# Recognition of holo-[acyl-carrier-protein] synthase by a helical minibinder

A glutamate stood out at the binding site on holo-[acyl-carrier-protein] synthase from Synergistota, placing a charge beside β-strands rich in valine, isoleucine and leucine. Variants of a 67-residue minibinder were compared against this surface. All structures and effects on binding were computational predictions, and none was measured.

Target sequence: MYNVSRFTKDIPSLGAHMITGVGIDLCRISRIAECLSRPGFEEKVFAERERIYAKNMKNPAQHFAASFAAKEAFAKAGGWGIGKVGLKNVWLERTPTGPVIFLEDPARLLVESTGAKKVHVSLSHDGDNVVAIVLLEGGSQNVSL

Starting binder: MTKEEKENVKFVAKAVVKFLKYAEEDSEIVKTEEGRKQLFSIFLKAAKRLLGKLYEAFLKQLEKEMQ

Co-folded model of the target and the binder:
């Protein structure tokens, strides 16, 4: 049994590094596949680099679903609506060391406004589901004092 | 719970454990005891928002996955 009352009473986060947000999104691949059949959906939602990557893979819908889940998890992590963030201002890149979120200035400025310095993303898939988890990791609040 | 709901709960719990391990290795904040407590608390809030009525089942499954 996990006892959370000890943590909430004992630790003020003054002067410490901060986690400024976490977002989780569960996305069905088959639902994204249905959306992709609609004219204009792909172009409205995904950055060019996301589209190029996914279309070169055996199961493009799976990779589009991962990108979509990452955008939603990112917006949740900051407490923003995806409309305020902008779907194309947040995109998922795959690198040799793992997935990374890239940001355009409007989304990047939102992240900076929370004090976050790093954005972490993790992807998992199983069957028809993808989960994306985004962590906004901040620095210290002590700079302004 | 339906069979699909049980599978989703298990999948999400496994994804959370995977992420916690990743964060411990790659985050300067999560390497501290204070950071781990913050992350876990925030994760539980995020999971509750995602899972709604399934949250209690998720907690039981998460406990099993963290063994």
């Amino acid at each position: 049994m996990y006892n959370v009352s000890r943590f909430t009473k004992d630790i003020p986060s003054l002067g410490a590094h901060m986690i400024t947000g976490v977002g989780i999104d569960l996305c069905r691949i088959s639902r994204i596949a249905e959306c992709l059949s609609r004219p204009g959906f792909e172009e409205k939602v995904f950055a060019e680099r996301e589209r190029i990557y996914a279309k070169n893979m055996k199961n493009p819908a799976q990779h589009f679903a991962a990108s979509f889940a990452a955008k939603e998890a990112f917006a949740k992590a900051g407490g923003w609506g995806i409309g305020k963030v902008g779907l194309k201002n947040v995109w998922l890149e795959r690198t040799p060391t793992g997935p990374v979120i890239f940001l355009e200035d409007p989304a990047r400025l939102l992240v900076e406004s929370t004090g976050a310095k790093k954005v972490h993303v993790s992807l998992s898939h199983d069957g028809d589901n993808v989960v994306a988890i985004v962590l906004l990791e901040g620095g210290s609040q002590n700079v302004s004092l | 719970m339906t069979k699909e709901e049980k599978e989703n709960v298990k999948f999400v719990a496994k994804a959370v454990v995977k992420f916690l391990k990743y964060a411990e290795e790659d985050s300067e904040i999560v390497k501290t005891e204070e950071g781990r407590k913050q992350l876990f608390s925030i994760f539980l809030k995020a999971a509750k928002r995602l899972l709604g009525k399934l949250y209690e089942a998720f907690l039981k499954q998460l406990e099993k996955e963290m063994q």

The binder's first helix laid Phe11, Ala15 and Phe19 against the strands, the following loop met the target's glutamate, Glu137, and the second helix covered target Ile19, Val22 and Ile24. Each candidate was made from the best design so far, called the parent sequence, and its changes were carried forward only if it ranked higher.

## 1. S27Y

Ser27, in the binder's loop, formed a hydrogen bond with target Glu137. In predicted binding, S27Y fell far short of the parent sequence. The candidate could not be placed reliably on the target. Tyrosine retained a hydroxyl, but probably carried it too far from the backbone to stand in for serine.

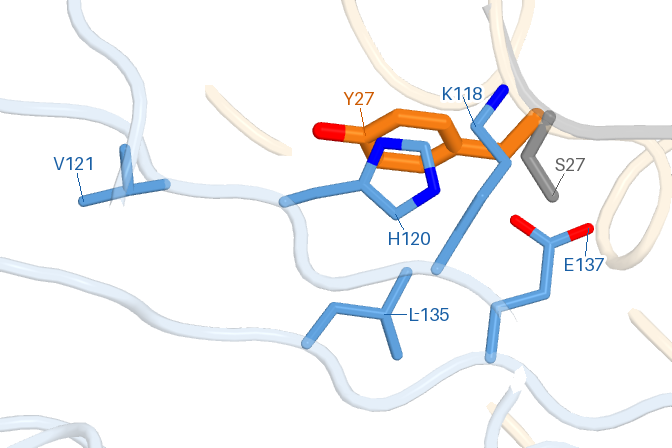
S27Y is overlaid on the parent's pose, with the old side chain gray, the new one orange, and target residues including His120 and Glu137 blue. Dashes in these pictures mark polar contacts in a single prediction; the discussion ignores those that don't recur across predictions.

## 2. I42F+F43W

On the binder's second helix, Ile42 rested against target Ile19 and Val22, and Phe43 against Val22, Ile24 and Ile133. Between I42F+F43W and the parent sequence, the predicted advantage lay heavily with the parent. Phe42 added target Thr20 and Gly21 to its contacts, but Trp43 kept only Val22. The larger side chains may have disturbed the helix's seating, although their effects were not separated.

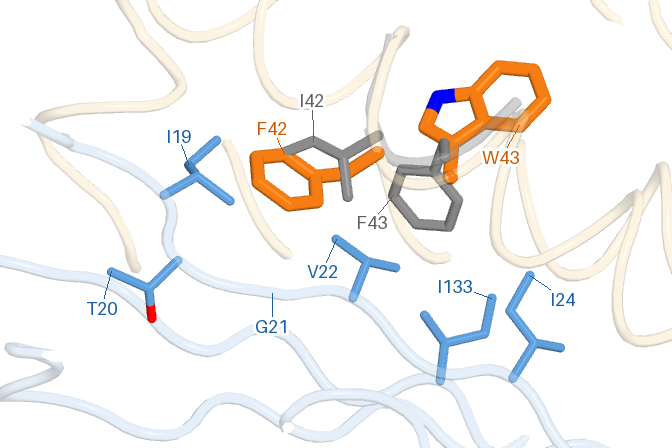
I42F+F43W is shown with target Ile19, Val22, Ile24 and Ile133.

## 3. E28A+I29L

Binder loop residues Glu28 and Ile29 both made backbone hydrogen bonds to target Glu137, and Ile29 also nestled against target His17, Met18 and Ile19. E28A+I29L was predicted to render the binder less potent than the parent sequence. The Ala28 backbone bonded to His17 instead, while Leu29 lay against target His120 and Glu137. Binder Ser27 lost its bond to Glu137 and Tyr22 its packing with His120. A new bond from binder Arg49 to the backbone of target Lys76 apparently did not compensate for the rearranged loop.

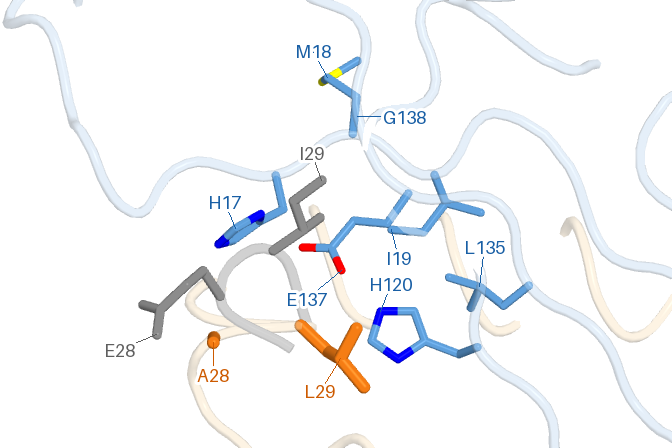
E28A+I29L appears with target His17, Met18, Ile19, His120 and Glu137.

## 4. A46W

Ala46, on the binder's second helix, sat against target Val22 and Ile24. The modeled complex suggested that A46W greatly loosened binding relative to the parent sequence. Trp46 touched only Ile24, and binder Leu50 lost its own contact with that residue. The indole probably needed more room than lay between helix and strand.

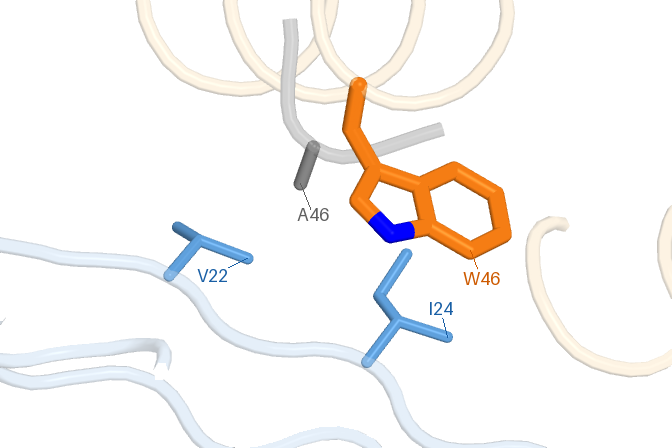
A46W is drawn beside target Val22 and Ile24.

## 5. S27H

This change put histidine in place of binder Ser27, a hydrogen-bond partner of target Glu137. In the predictions, S27H underperformed the parent sequence by a wide margin. No dependable binding arrangement emerged. Histidine, like tyrosine, offered hydrogen bonding on a bulky ring, which suggested that serine's size mattered along with its polarity.

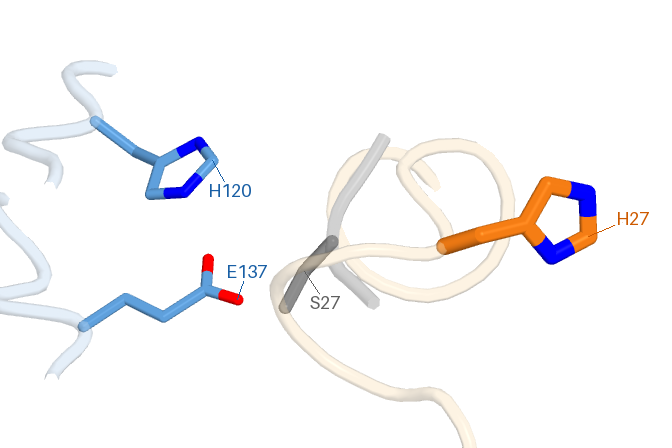
S27H is superimposed on the parent's pose near target His120 and Glu137.

## 6. F11I

Phe11, on the binder's first helix, spanned target Leu26, Ser124 to Asp126, and Asn129 to Val131. With F11I set against the parent sequence, the parent held a large computed advantage. Ile11 reached only Asp126, Asn129 and Val131, although binder Glu28 gained contact with target His17. Hydrophobicity alone seemed insufficient where a flat ring had covered so broad a patch.

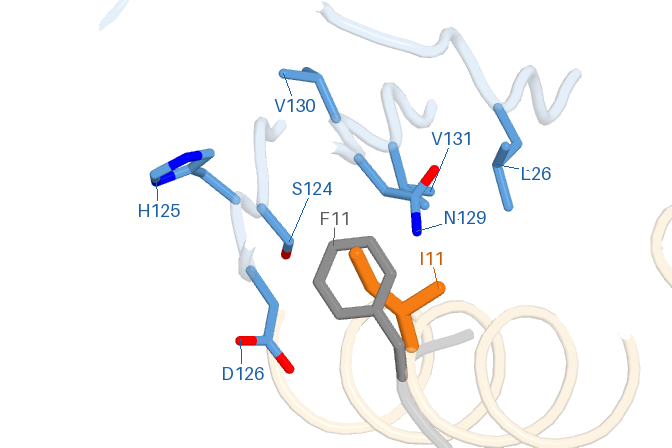
F11I is shown among target Leu26, Ser124, Asp126, Asn129 and Val131.

## 7. A15T

Ala15, a turn further along the binder's first helix, touched target Val131. A15T was expected to leave the binder far less potent than the parent sequence. Yet Thr15 kept that contact, reached target Ile133 and hydrogen-bonded to target Ser124. The contacts did not explain the loss, though a β-branched residue may have strained this closely packed helix.

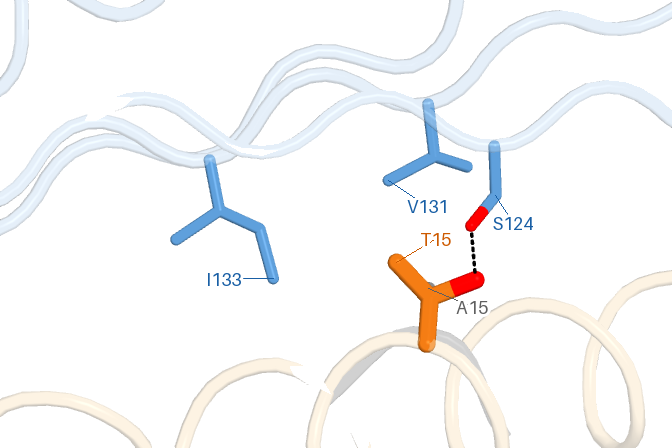
A15T appears with target Ser124, Val131 and Ile133.

## 8. K18V+S27K

Lys18, on the binder's first helix, bonded to the backbone of target Leu123, while Ser27 bonded to target Glu137. Modeling suggested that K18V+S27K weakened binding compared with the parent sequence. The binder adopted a different pose, in which Val18 had no persistent partner and Lys27 merely grazed target Leu26. Removing both polar anchors plausibly allowed the shift, but neither change could be singled out.

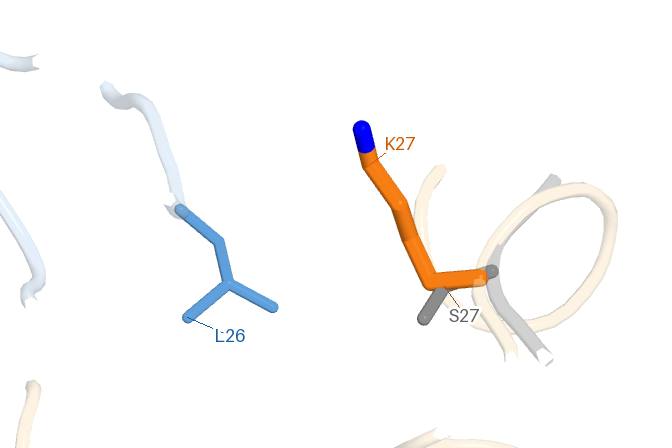
S27K is shown near target Leu26, with the parent overlaid on the candidate's pose.

## 9. A46G

This change removed the methyl group of binder Ala46, which lay against target Val22 and Ile24. A46G stood far below the parent sequence in predicted binding. Gly46 retained only a glancing contact with Ile24, and may also have destabilized the helix. Together with A46W, this implied a space suited to a small side chain.

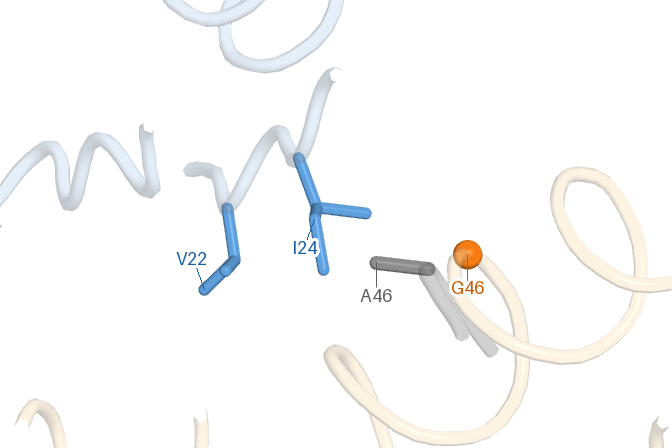
A46G is drawn with target Val22 and Ile24.

## 10. E34K+F43Y

On the binder's second helix, Glu34 brushed target Ala16, and Phe43 lay against target Val22, Ile24 and Ile133. The computed comparison of E34K+F43Y with the parent sequence strongly favored the parent. The candidate's placement was too uncertain to assign contacts. Burying a hydroxyl among nonpolar residues may have been costly, but the charge reversal could also have contributed.

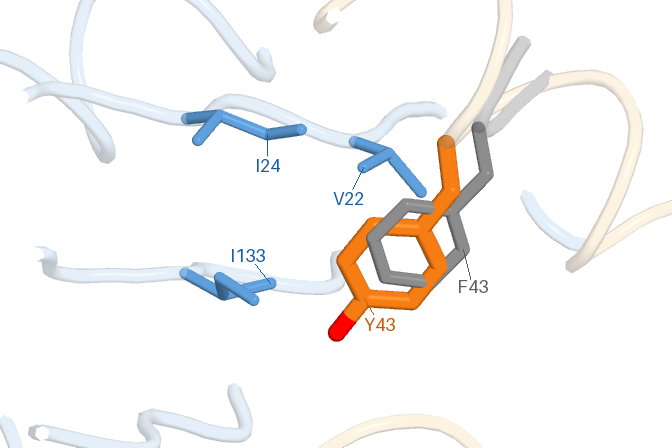
F43Y is overlaid on the parent's pose beside target Val22, Ile24 and Ile133.

## 11. I42Q

Binder Ile42 leaned from the second helix onto target Ile19 and Val22. I42Q was predicted to make the binder more potent than the parent sequence, and the change was carried forward. Gln42 kept both contacts. Binder Leu39 and Leu50 gained contacts with target Leu135 and Asp25, respectively, while Lys18 lost its bond to target Leu123. Glutamine's methylenes may have preserved the packing while its unbranched base let the helix settle more comfortably.

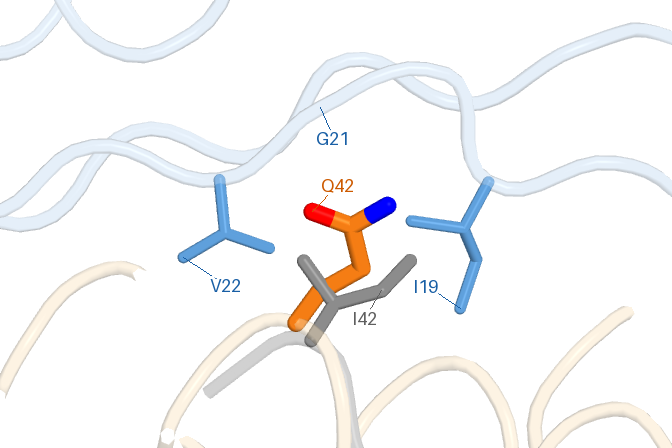
I42Q appears with target Ile19, Gly21 and Val22.

## 12. K31F

Lys31, in the binder's loop, had no lasting contact with the target. The modeled complex suggested that K31F loosened binding sharply against the parent sequence, which now contained Gln42. Phe31 only skimmed target Ile19. Binder Lys18 regained its bond to target Leu123, but Gln38 lost its bond to the Ile19 backbone and Leu50 parted from target Asp25. The ring may have disturbed the second helix while burying little surface itself.

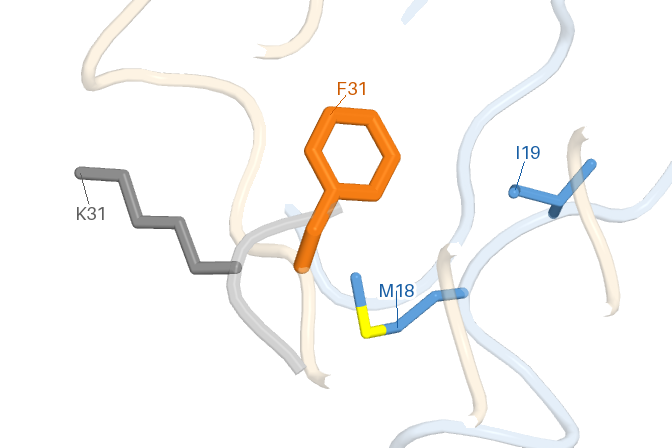
K31F is shown near target Met18 and Ile19, with the parent laid onto the candidate's pose.

## 13. F19D+R49I

Phe19, on the binder's first helix, covered target His120, Ser122, Ile133 and Leu135, and Arg49, on the second, lay against target Lys76. F19D+R49I greatly underperformed the parent sequence in predicted binding. The binder sat differently, with Asp19 bonded to the backbone of target Ile24 and Ile49 just reaching target Ser122. A carboxylate was probably ill suited to the ring's largely nonpolar site, although the two changes were not tested apart.

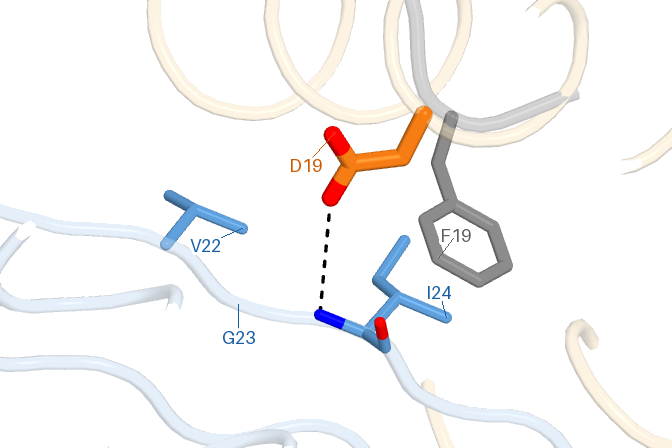
F19D is drawn with target Val22, Gly23 and Ile24, with the parent superimposed on the candidate's pose.

## 14. D26N+A57D

Asp26, at the end of the binder's first helix, lightly touched target Lys118 and His120, while Ala57, on the third helix, made no consistent contact. Between D26N+A57D and the parent sequence, the predicted advantage went to the candidate, and both changes were kept. Asn26 only grazed His120 and Asp57 found no stable partner, but binder Tyr22 recovered a hydrogen bond to His120 seen in the starting design. The benefit was probably indirect and could not be assigned to either change.

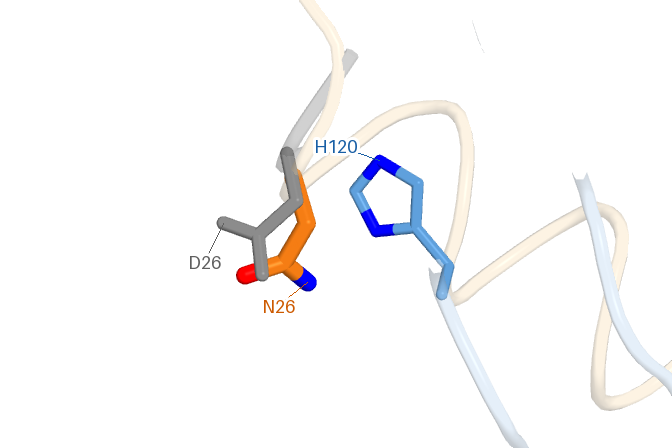
D26N appears beside target His120.

## 15. F43L

Binder Phe43 faced the nonpolar cluster of target Val22, Ile24 and Ile133. F43L was expected to render the binder more potent than the parent sequence, and this candidate became the new parent. Leu43 gave up Ile24 but held the other two. In the binder's loop, Glu28 and Ile29 gained contact with target His17, and Ile29 also with Leu135. A smaller side chain may have let the loop draw closer, consistent with the losses in candidates bearing tryptophan or tyrosine here.

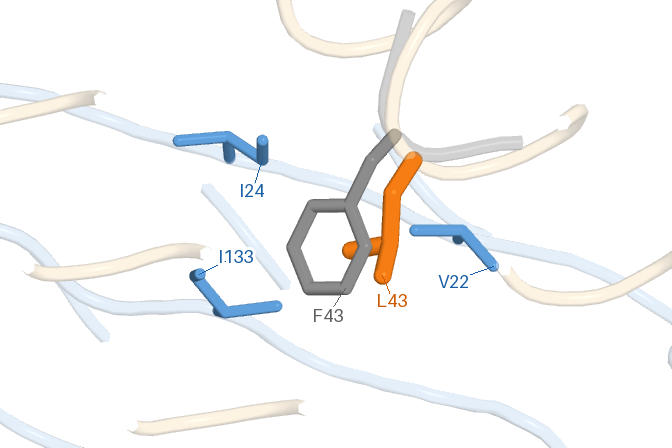
F43L is shown with target Val22, Ile24 and Ile133.

## 16. R36K+K37I

Early in the binder's second helix, Arg36 had no regular partner, and Lys37 lay against target Phe7. Modeling suggested that R36K+K37I left binding about the same, so the parent sequence was retained. Lys36 reached target Tyr2, Ile37 stayed on Phe7, and binder Gln42 gained bonds to the backbone of target Ile19 and Val22. Losses in the binder's loop may have offset these gains, as Glu28 released target His17 and Glu137, and Ile29 released Leu135.

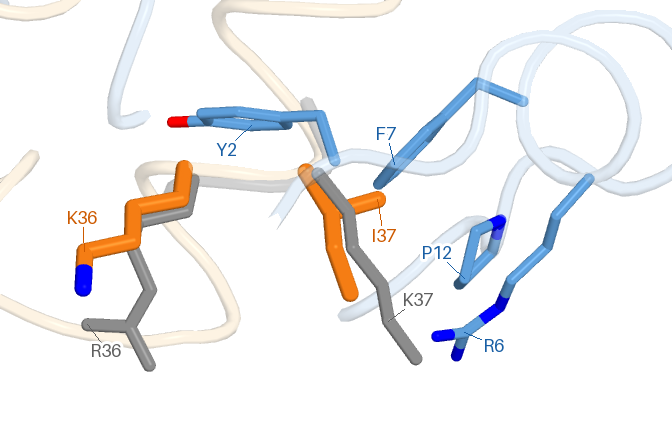
R36K+K37I is drawn near target Tyr2 and Phe7, with the parent overlaid on the candidate's pose.

## 17. N8W+Q38V

Asn8, on the binder's first helix, touched target Leu26 and bonded to Arg28 and Asn129, while Gln38, on the second, brushed target Ile19. In predicted binding, N8W+Q38V roughly matched the parent sequence and was not carried forward. Trp8 kept Leu26 and Asn129, Val38 met target Gly15 and Ile19, and binder Leu50 reached target Asp25. However, binder Phe11 lost Leu26, and Glu28 lost target His17 and Glu137. The gains and losses appeared to cancel.

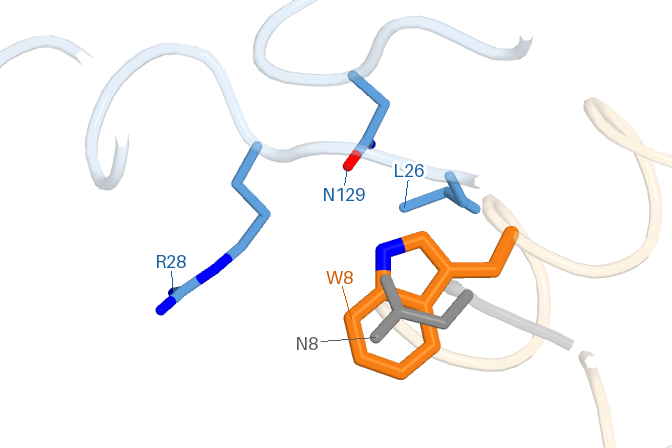
N8W appears with target Leu26, Arg28 and Asn129.

## The resulting design and the target's preferences

The best design overall was candidate 15: MTKEEKENVKFVAKAVVKFLKYAEENSEIVKTEEGRKQLFSQLLKAAKRLLGKLYEDFLKQLEKEMQ

It carried D26N+I42Q+F43L+A57D, had a confidently modeled interface, and was predicted to bind far better than the starting design.

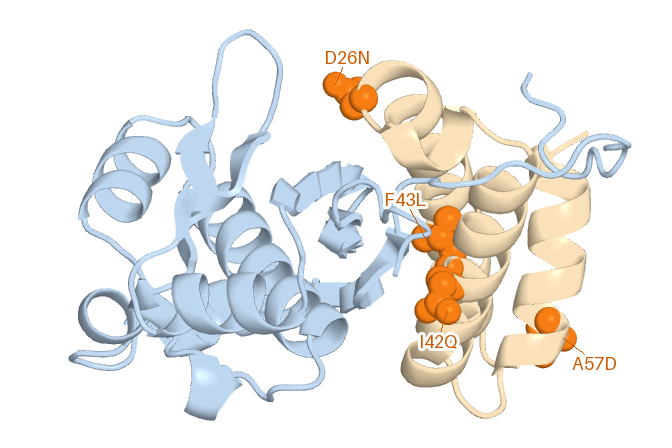
The whole final complex is shown with the target pale blue, the binder pale orange, and side chains that differ from the start as orange spheres.

The predictions favored two helices fitted closely to the target's strands. On the binder's first helix, they preferred a broad aromatic ring at position 11 and alanine at 15, both over target Val131, and probably a nonpolar ring at 19 over target Ile133 and Leu135. On the second, they preferred glutamine at 42, leucine at 43 and alanine at 46, gathered around target Val22. In the loop between them, they favored a small hydrogen-bonding serine at 27 facing target Glu137, with Glu28 and Ile29 retained beside it. Binder Asn26 and Asp57 were supported only as a pair.

The predictions tolerated the paired changes at binder positions 36 and 37 and at 8 and 38. They disfavored rings at loop positions 27 and 31, isoleucine at 11, threonine at 15, and either great bulk or no side chain at 46. On the weaker evidence of paired changes, they also argued against a negative charge at 19 and larger aromatics at 43.